A methionine on one helix of the target, a HigA-family addiction module antidote protein from Bacteroidota, offered a flexible, greasy side chain amid a cluster of glutamates.

Target sequence: MSTYKVIGNDGRELRPAFPTHPGEVLEMELEARELKKSSFAMDLRMYPSHFSDILKGRRGISAAIALKLEKALGIDAAFWLRMQMDYDLAIERQKLVEA

Starting minibinder, 80 residues: SENDSDALIEFLVRKLVKLLSELGEDDGDDLPDEVKEQIDELIEAMEAAMKQGDGEEAIRIILQAIKLVKAAKKRKKAKQ

Computed backbone of the complex, before any changes:
Amino acid sequence: MSTYKVIGNDGRELRPAFPTHPGEVLEMELEARELKKSSFAMDLRMYPSHFSDILKGRRGISAAIALKLEKALGIDAAFWLRMQMDYDLAIERQKLVEA
Amino acid sequence: SENDSDALIEFLVRKLVKLLSELGEDDGDDLPDEVKEQIDELIEAMEAAMKQGDGEEAIRIILQAIKLVKAAKKRKKAKQ
Repeated sequence: MSTYKVIGNDGRELRPAFPTHPGEVLEMELEARELKKSSFAMDLRMYPSHFSDILKGRRGISAAIALKLEKALGIDAAFWLRMQMDYDLAIERQKLVEA
Repeated sequence: SENDSDALIEFLVRKLVKLLSELGEDDGDDLPDEVKEQIDELIEAMEAAMKQGDGEEAIRIILQAIKLVKAAKKRKKAKQ
């Protein structure tokens, strides 16, 4: 039970908490370290558009990307992959409820 | 590596506190009671996750709280 319901200012329930994509966590980590997104993408030897897609949640973090993040940030690749797995499961569970 | 989650959690908590302070300073009762209650529940859940050593869950919870406060702030600005 990792999601919470949120009620909006107009009394309507805000949409159920959307599953957290690991790109959101990565963006916050870059902010905390005061690292610029474009410079960091270049350090990873990653196309800027590919990196932007990850941060915006349009593209997942693969094992290869997780290893790059581990080397660059010192955060275990397993951390990123668990966040990705939890996100993927949450999305698929939503599909099952809607089916 | 275990302490990596703690550093991010601390940063996120500071970010949440700053967002709440900025929102409250503009208007003392600008958050609906329902939103305040949900923020309190998320903070309690975050603290429970930290007590259990579940740093990944704590991060997810506090990000939800940050999103809630940002959404409340955006709704207030749009009504002005």

That residue, target Met28, lay against the binder's first helix, while the third helix met target Val25, Phe79 and Met83, and the second faced the target's N-terminal stretch. Every structure and binding verdict here came from computation, not measurement. All swaps were made in the binder, each on the best version so far, called the working design.

## Round 1: Glu34→Met and Glu57→His

With Glu34→Met and Glu57→His, the modelled complex seemed more loosely bound. Glu34, on the second helix, had lacked a regular partner, while Glu57, on the third, had touched target Ser2. The variant could not be placed reliably, so it was dropped with its loss unexplained.

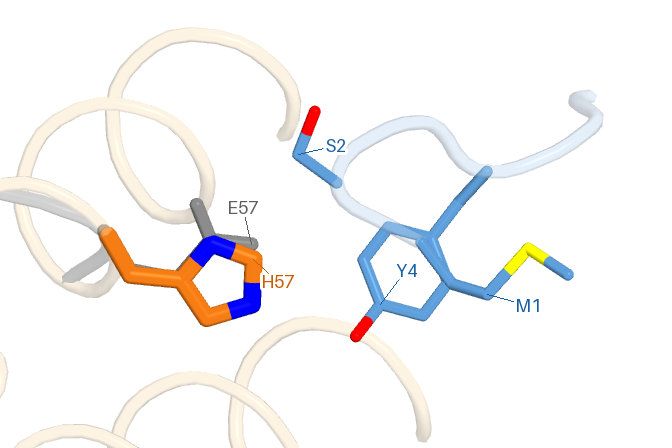
Glu57→His is overlaid on the earlier pose, with the old side chain gray, the new orange, and target Met1, Ser2 and Tyr4 blue. Each close-up shows one of several predicted models, with close polar atoms joined by dashes; the text goes by what most predictions agree on, which may be fewer bonds.

## Round 2: Ser5→Leu and Glu56→Tyr

When Ser5→Leu and Glu56→Tyr entered the working design, predicted binding improved greatly, and both were kept. On the first helix, Ser5 had grazed target Phe79; leucine settled against it and Ile75. On the third, Tyr56 gave up glutamate's salt bridge to target Arg82 but lay against Phe79, Arg82 and Met83, hydrogen-bonding to Asp86 and the target backbone. Fuller coverage of this greasy patch probably helped, though neither swap was tested alone.

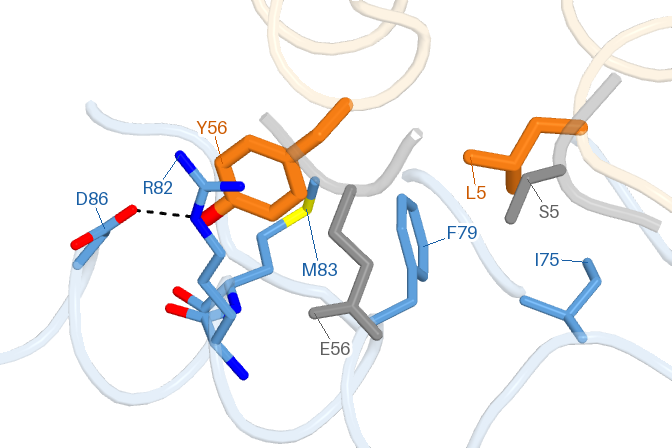
Ser5→Leu and Glu56→Tyr appear with target Ile75, Phe79, Arg82, Met83 and Asp86.

## Round 3: Leu5→His

Leu5→His was flagged for a large predicted affinity loss. Histidine still met target Phe79 but lost Ile75, and binder Leu8 and Leu12 slipped off target Met28. The polar ring apparently fitted less well than leucine, which stayed.

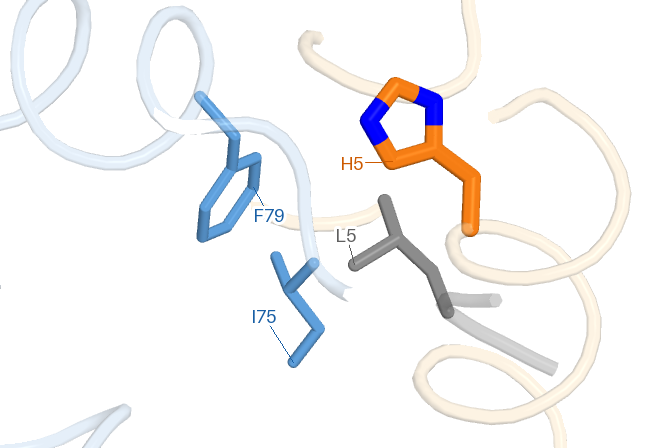
Leu5→His appears beside target Ile75 and Phe79.

## Round 4: Glu57→His and Arg60→Ile

Glu57→His with Arg60→Ile was predicted to enhance affinity over the working design, and both were adopted. Salt bridges from Glu57 to target Arg82 and from Arg60 to target Asp86 disappeared. His57 only brushed that arginine, while Ile60 retained target Met83 and added Thr20. Nonpolar contact may have outweighed the lost charge pairs.

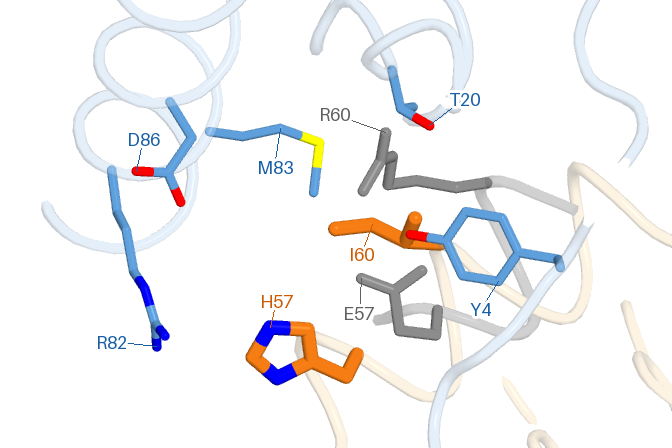
Arg60→Ile and Glu57→His appear with target Thr20, Arg82, Met83 and Asp86.

## Round 5: Leu63→His

The Leu63→His variant was computed to bind far less strongly than the working design, and was discarded. This third-helix leucine had rested on target Glu24, Val25 and Met28. Histidine traded Val25 for Thr20 and hydrogen-bonded to Glu24, while binder Ile60 lost target Thr20. In this background, the rearrangement may have cost more than the bond repaid.

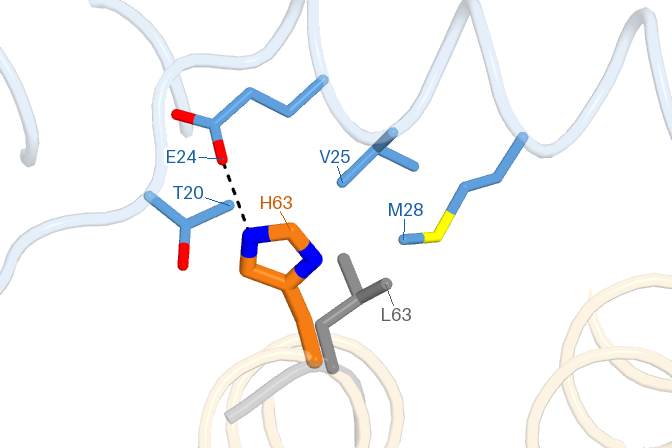
Leu63→His appears among target Thr20, Glu24, Val25 and Met28.

## Round 6: Lys18→Arg

When Lys18→Arg was introduced, the predicted complex was about as tight as before. Neither side chain engaged the target consistently from this first-helix position, and lysine remained.

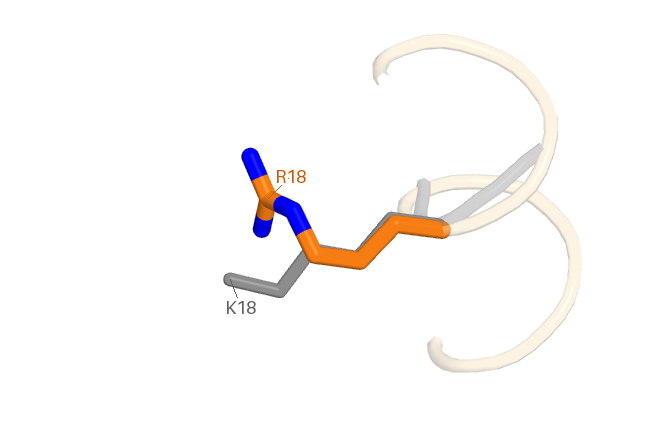
Lys18→Arg is overlaid in the new pose, with no target residue near enough to draw.

## Round 7: Lys15→Arg and Gln64→Met

With Lys15→Arg and Gln64→Met, the modelled complex seemed much more loosely bound. Arginine preserved lysine's contact with target Met28 and salt bridge to Glu31. Met64 reached target Leu14, Arg15 and Pro16, where glutamine had only skimmed the surface, but binder Leu8 lost target Met28 and Glu29. The new contacts may have drawn the binder out of position; neither swap was kept.

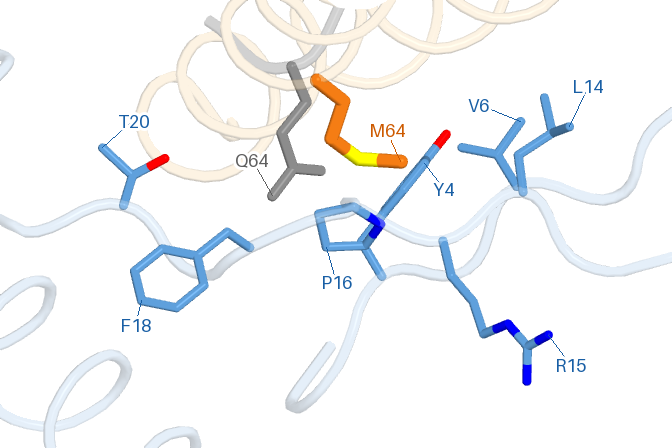
Gln64→Met appears with target Leu14, Arg15, Pro16 and nearby residues.

## Round 8: Tyr56→Phe and Ile60→Thr

When Tyr56→Phe and Ile60→Thr entered the working design, predicted binding declined. Phenylalanine covered the same patch but, lacking the hydroxyl, lost tyrosine's hydrogen bonds. Threonine scarcely reached isoleucine's partners, target Thr20 and Met83. Either loss could have mattered, and both swaps were dropped.

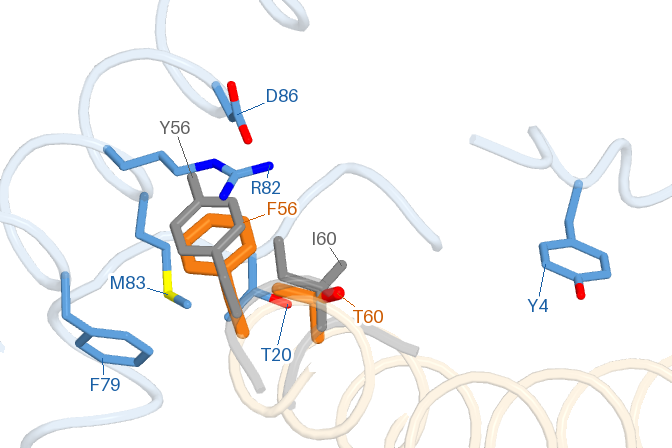
Tyr56→Phe and Ile60→Thr appear with target Thr20, Phe79, Arg82, Met83 and Asp86.

## Round 9: Tyr56→Trp and Ile60→Thr

Tyr56→Trp with Ile60→Thr drew a flag for a large predicted affinity loss, and was set aside. Tryptophan may have been too bulky for tyrosine's place beside target Phe79 and Met83, but no trustworthy pose emerged to show it.

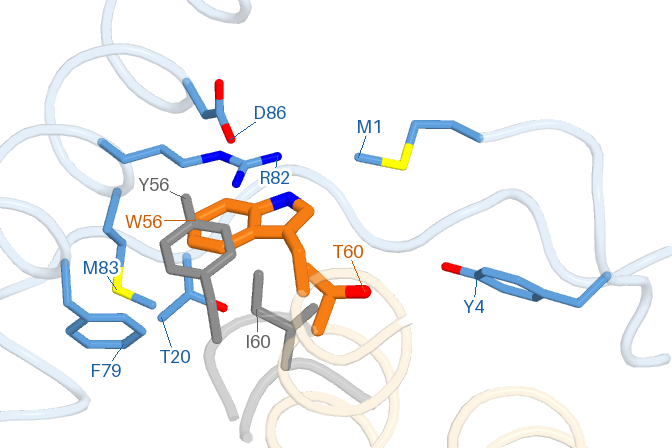
Tyr56→Trp and Ile60→Thr appear with target Thr20, Phe79, Met83 and Asp86.

## Round 10: Leu12→Met

Leu12→Met was predicted to enhance affinity over the working design, and was carried forward. Both first-helix side chains leaned on target Met28. As the pose adjusted, binder Leu63 left target Val25, and Tyr56 lost its bond to target Arg82's backbone. Flexible methionine may have fitted more snugly, though the contacts did not explain the gain.

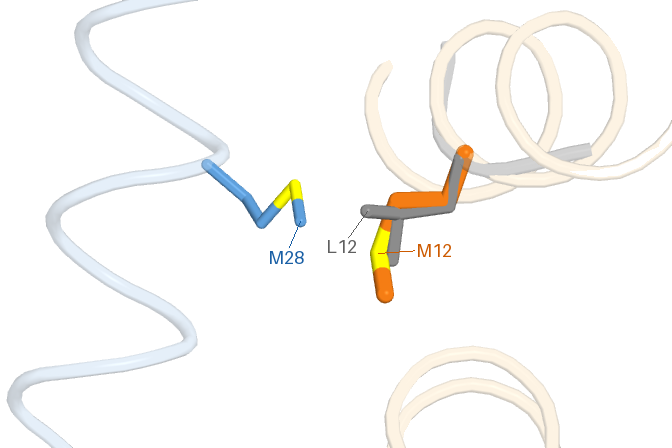
Leu12→Met is overlaid in the new pose beside target Met28.

## Round 11: Tyr56→Ser

The Tyr56→Ser variant was expected to bind far less strongly than the working design. Serine reached only target Phe79, losing Arg82, Met83 and Asp86. A hydroxyl seemed of little use without the ring to carry it across, so tyrosine stayed.

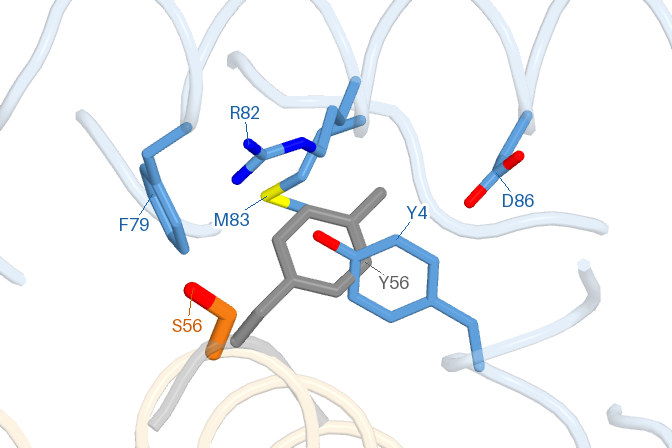
Tyr56→Ser appears with target Phe79, Arg82, Met83 and Asp86.

## Round 12: Glu41→Thr and His57→Arg

When Glu41→Thr and His57→Arg were introduced, computed binding was essentially no different. Position 41, on the second helix, had no lasting partner either way, and Arg57 lost only histidine's glancing touch on target Arg82. Neither was retained.

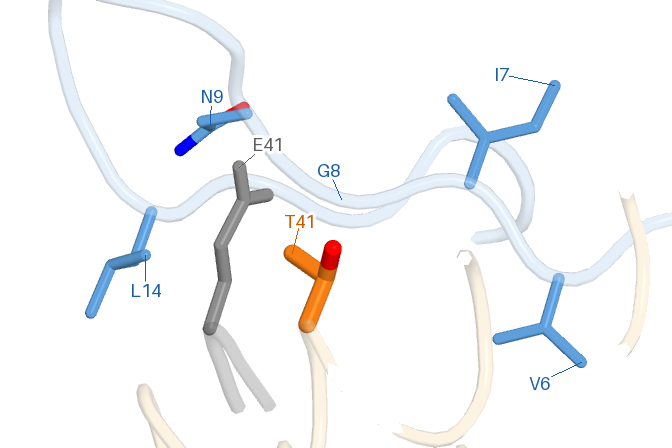
Glu41→Thr appears near target Val6, Ile7, Gly8, Asn9 and Leu14.

## Round 13: Phe11→Ala and Ile60→Val

With Phe11→Ala and Ile60→Val, the modelled complex seemed looser. Phe11 had covered target Glu31 and Ala32; alanine merely grazed the latter, and valine hardly reached target Met83. Binder Leu8 also left target Met28. The smaller side chains probably left gaps, and both were rejected.

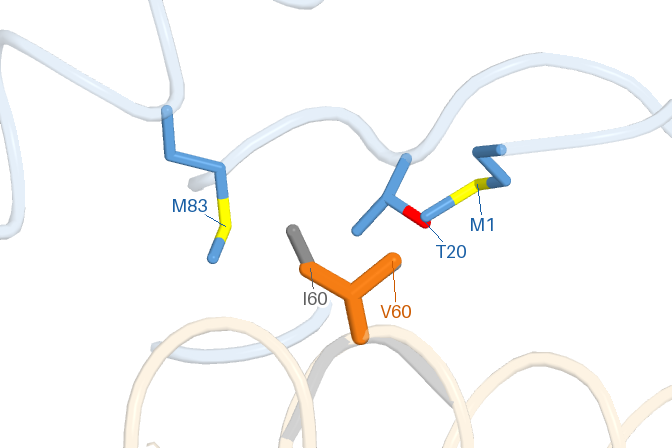
Ile60→Val is overlaid in the new pose with target Met1, Thr20 and Met83.

## Round 14: Gln38→Glu

When Gln38→Glu entered the working design, predicted binding held roughly steady. Second-helix Gln38 had met target Ile7 at the start but no longer had a stable partner, and glutamate found none. Glutamine stayed.

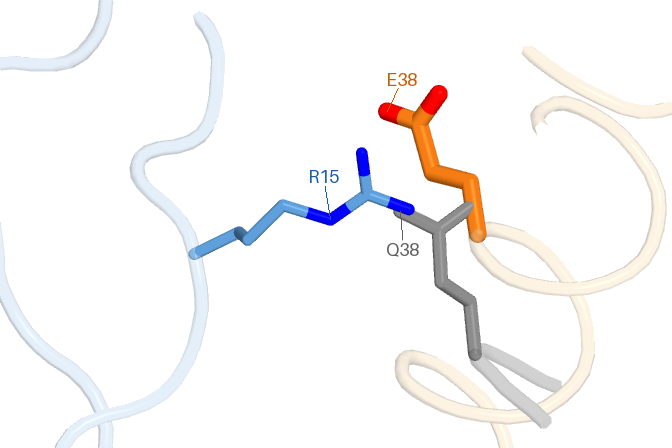
Gln38→Glu appears near target Arg15.

## Round 15: Leu8→Ile and Glu37→Gln

Leu8→Ile with Glu37→Gln was flagged for a predicted affinity loss, and was dropped. Isoleucine kept leucine's partners, target Met28 and Glu29, and position 37 remained unengaged. The contacts offered no explanation.

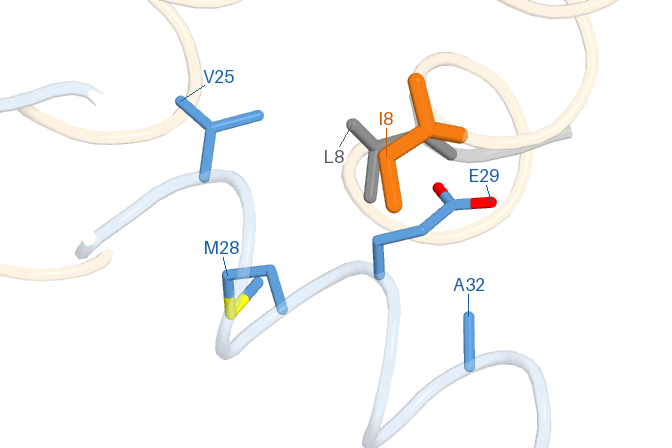
Leu8→Ile appears with target Val25, Met28, Glu29 and Ala32.

## Round 16: Leu8→Gln and Leu63→Ser

Leu8→Gln with Leu63→Ser was predicted to reduce affinity sharply relative to the working design. Gln8 hydrogen-bonded to target Glu29 and the Val25 backbone but left Met28, while Ser63 scarcely reached target Glu24 or Met28. New polar bonds apparently could not repay uncovering the methionine, and both leucines stayed.

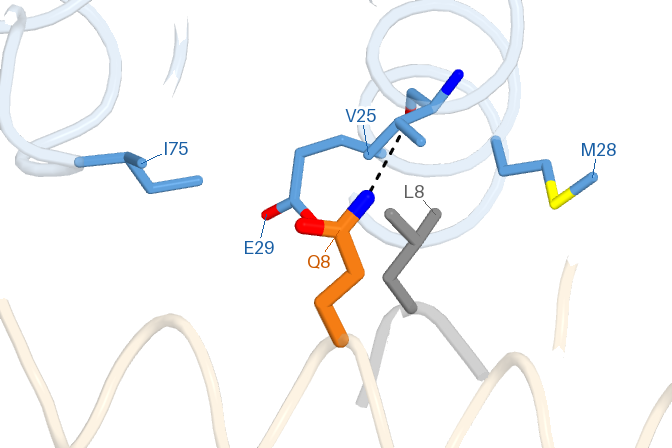
Leu8→Gln appears with target Val25, Met28, Glu29 and Ile75.

## Round 17: Glu41→Ala and Leu63→His

The variant with Glu41→Ala and Leu63→His was computed to bind about as strongly as the working design, and was not adopted. Position 41 stayed unengaged. His63 kept target Glu24 and Met28, hydrogen-bonding to Thr20 and Glu24. Unlike in round 5, it had no target Val25 contact to lose, which may explain the milder result, though Ala41 or Met12 could have contributed.

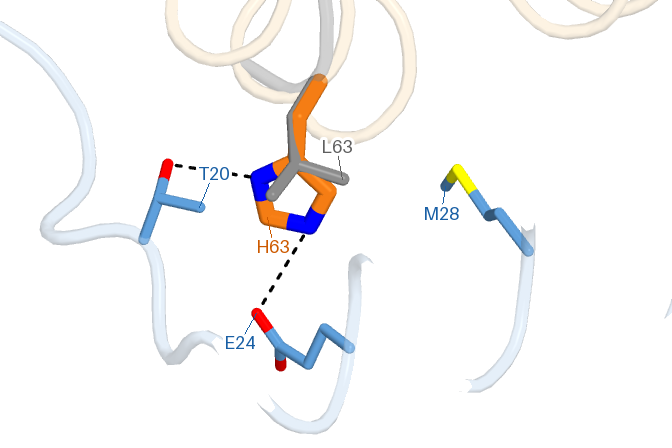
Leu63→His is overlaid in the new pose with target Thr20, Glu24 and Met28.

## Round 18: Ser1→Ile and Phe11→Asn

When Ser1→Ile and Phe11→Asn were introduced, the predicted complex was much weaker. The binder's tip lost a faint contact with target Asp76. Asn11 kept target Ala32 and hydrogen-bonded to Glu29 but left Glu31, and binder Leu8 slid off target Met28. Losing the ring plausibly unseated the first helix, though that swap was not isolated. Neither was kept.

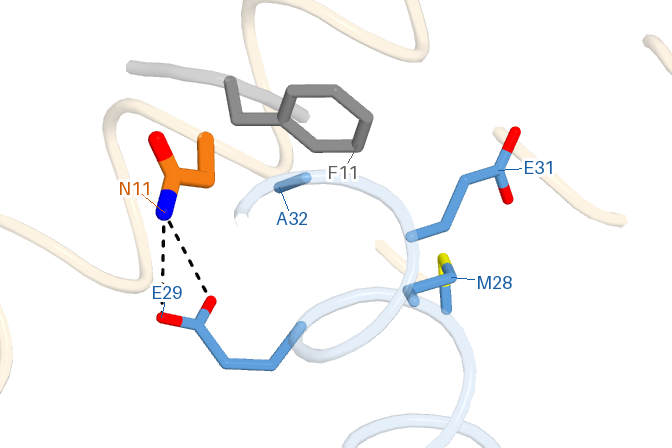
Phe11→Asn appears with target Met28, Glu29, Glu31 and Ala32.

## The resulting design

The best design carried Ser5→Leu, Leu12→Met, Glu56→Tyr, Glu57→His and Arg60→Ile. It was predicted to bind far better than the start, through a confidently modelled interface.

Final sequence: SENDLDALIEFMVRKLVKLLSELGEDDGDDLPDEVKEQIDELIEAMEAAMKQGDGYHAIIIILQAIKLVKAAKKRKKAKQ

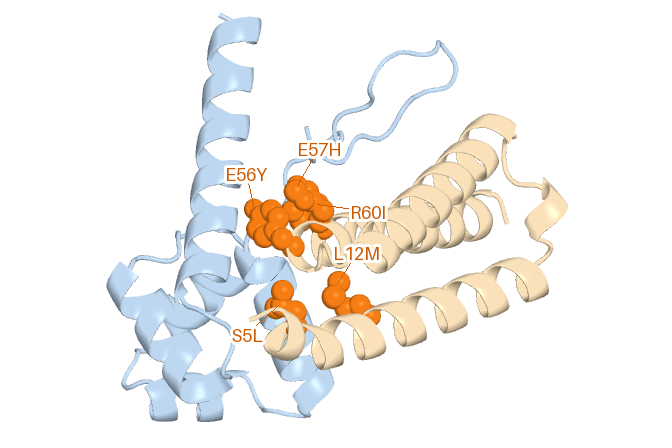
The whole complex shows the target pale blue, the binder pale orange and the changed side chains as orange spheres.

The predictions favored nonpolar cover over two target patches. Around target Met28 and Ala32, that meant leucine at binder position 8, phenylalanine at 11, methionine at 12 and leucine at 63, where histidine was tolerated in only one setting. Binder Lys15 and Lys67 added salt bridges to target Glu31 and Glu24. Around target Ile75, Phe79 and Met83, it meant leucine at binder position 5, isoleucine at 60 and tyrosine at 56, whose ring and hydroxyl supplied both cover and hydrogen bonds.

Swaps involving the unengaged binder positions 18, 38 and 41 made little predicted difference. The models disfavored shrinking the central side chains, putting tryptophan at 56 alongside threonine at 60, and gaining polar or peripheral contacts at the price of uncovering target Met28.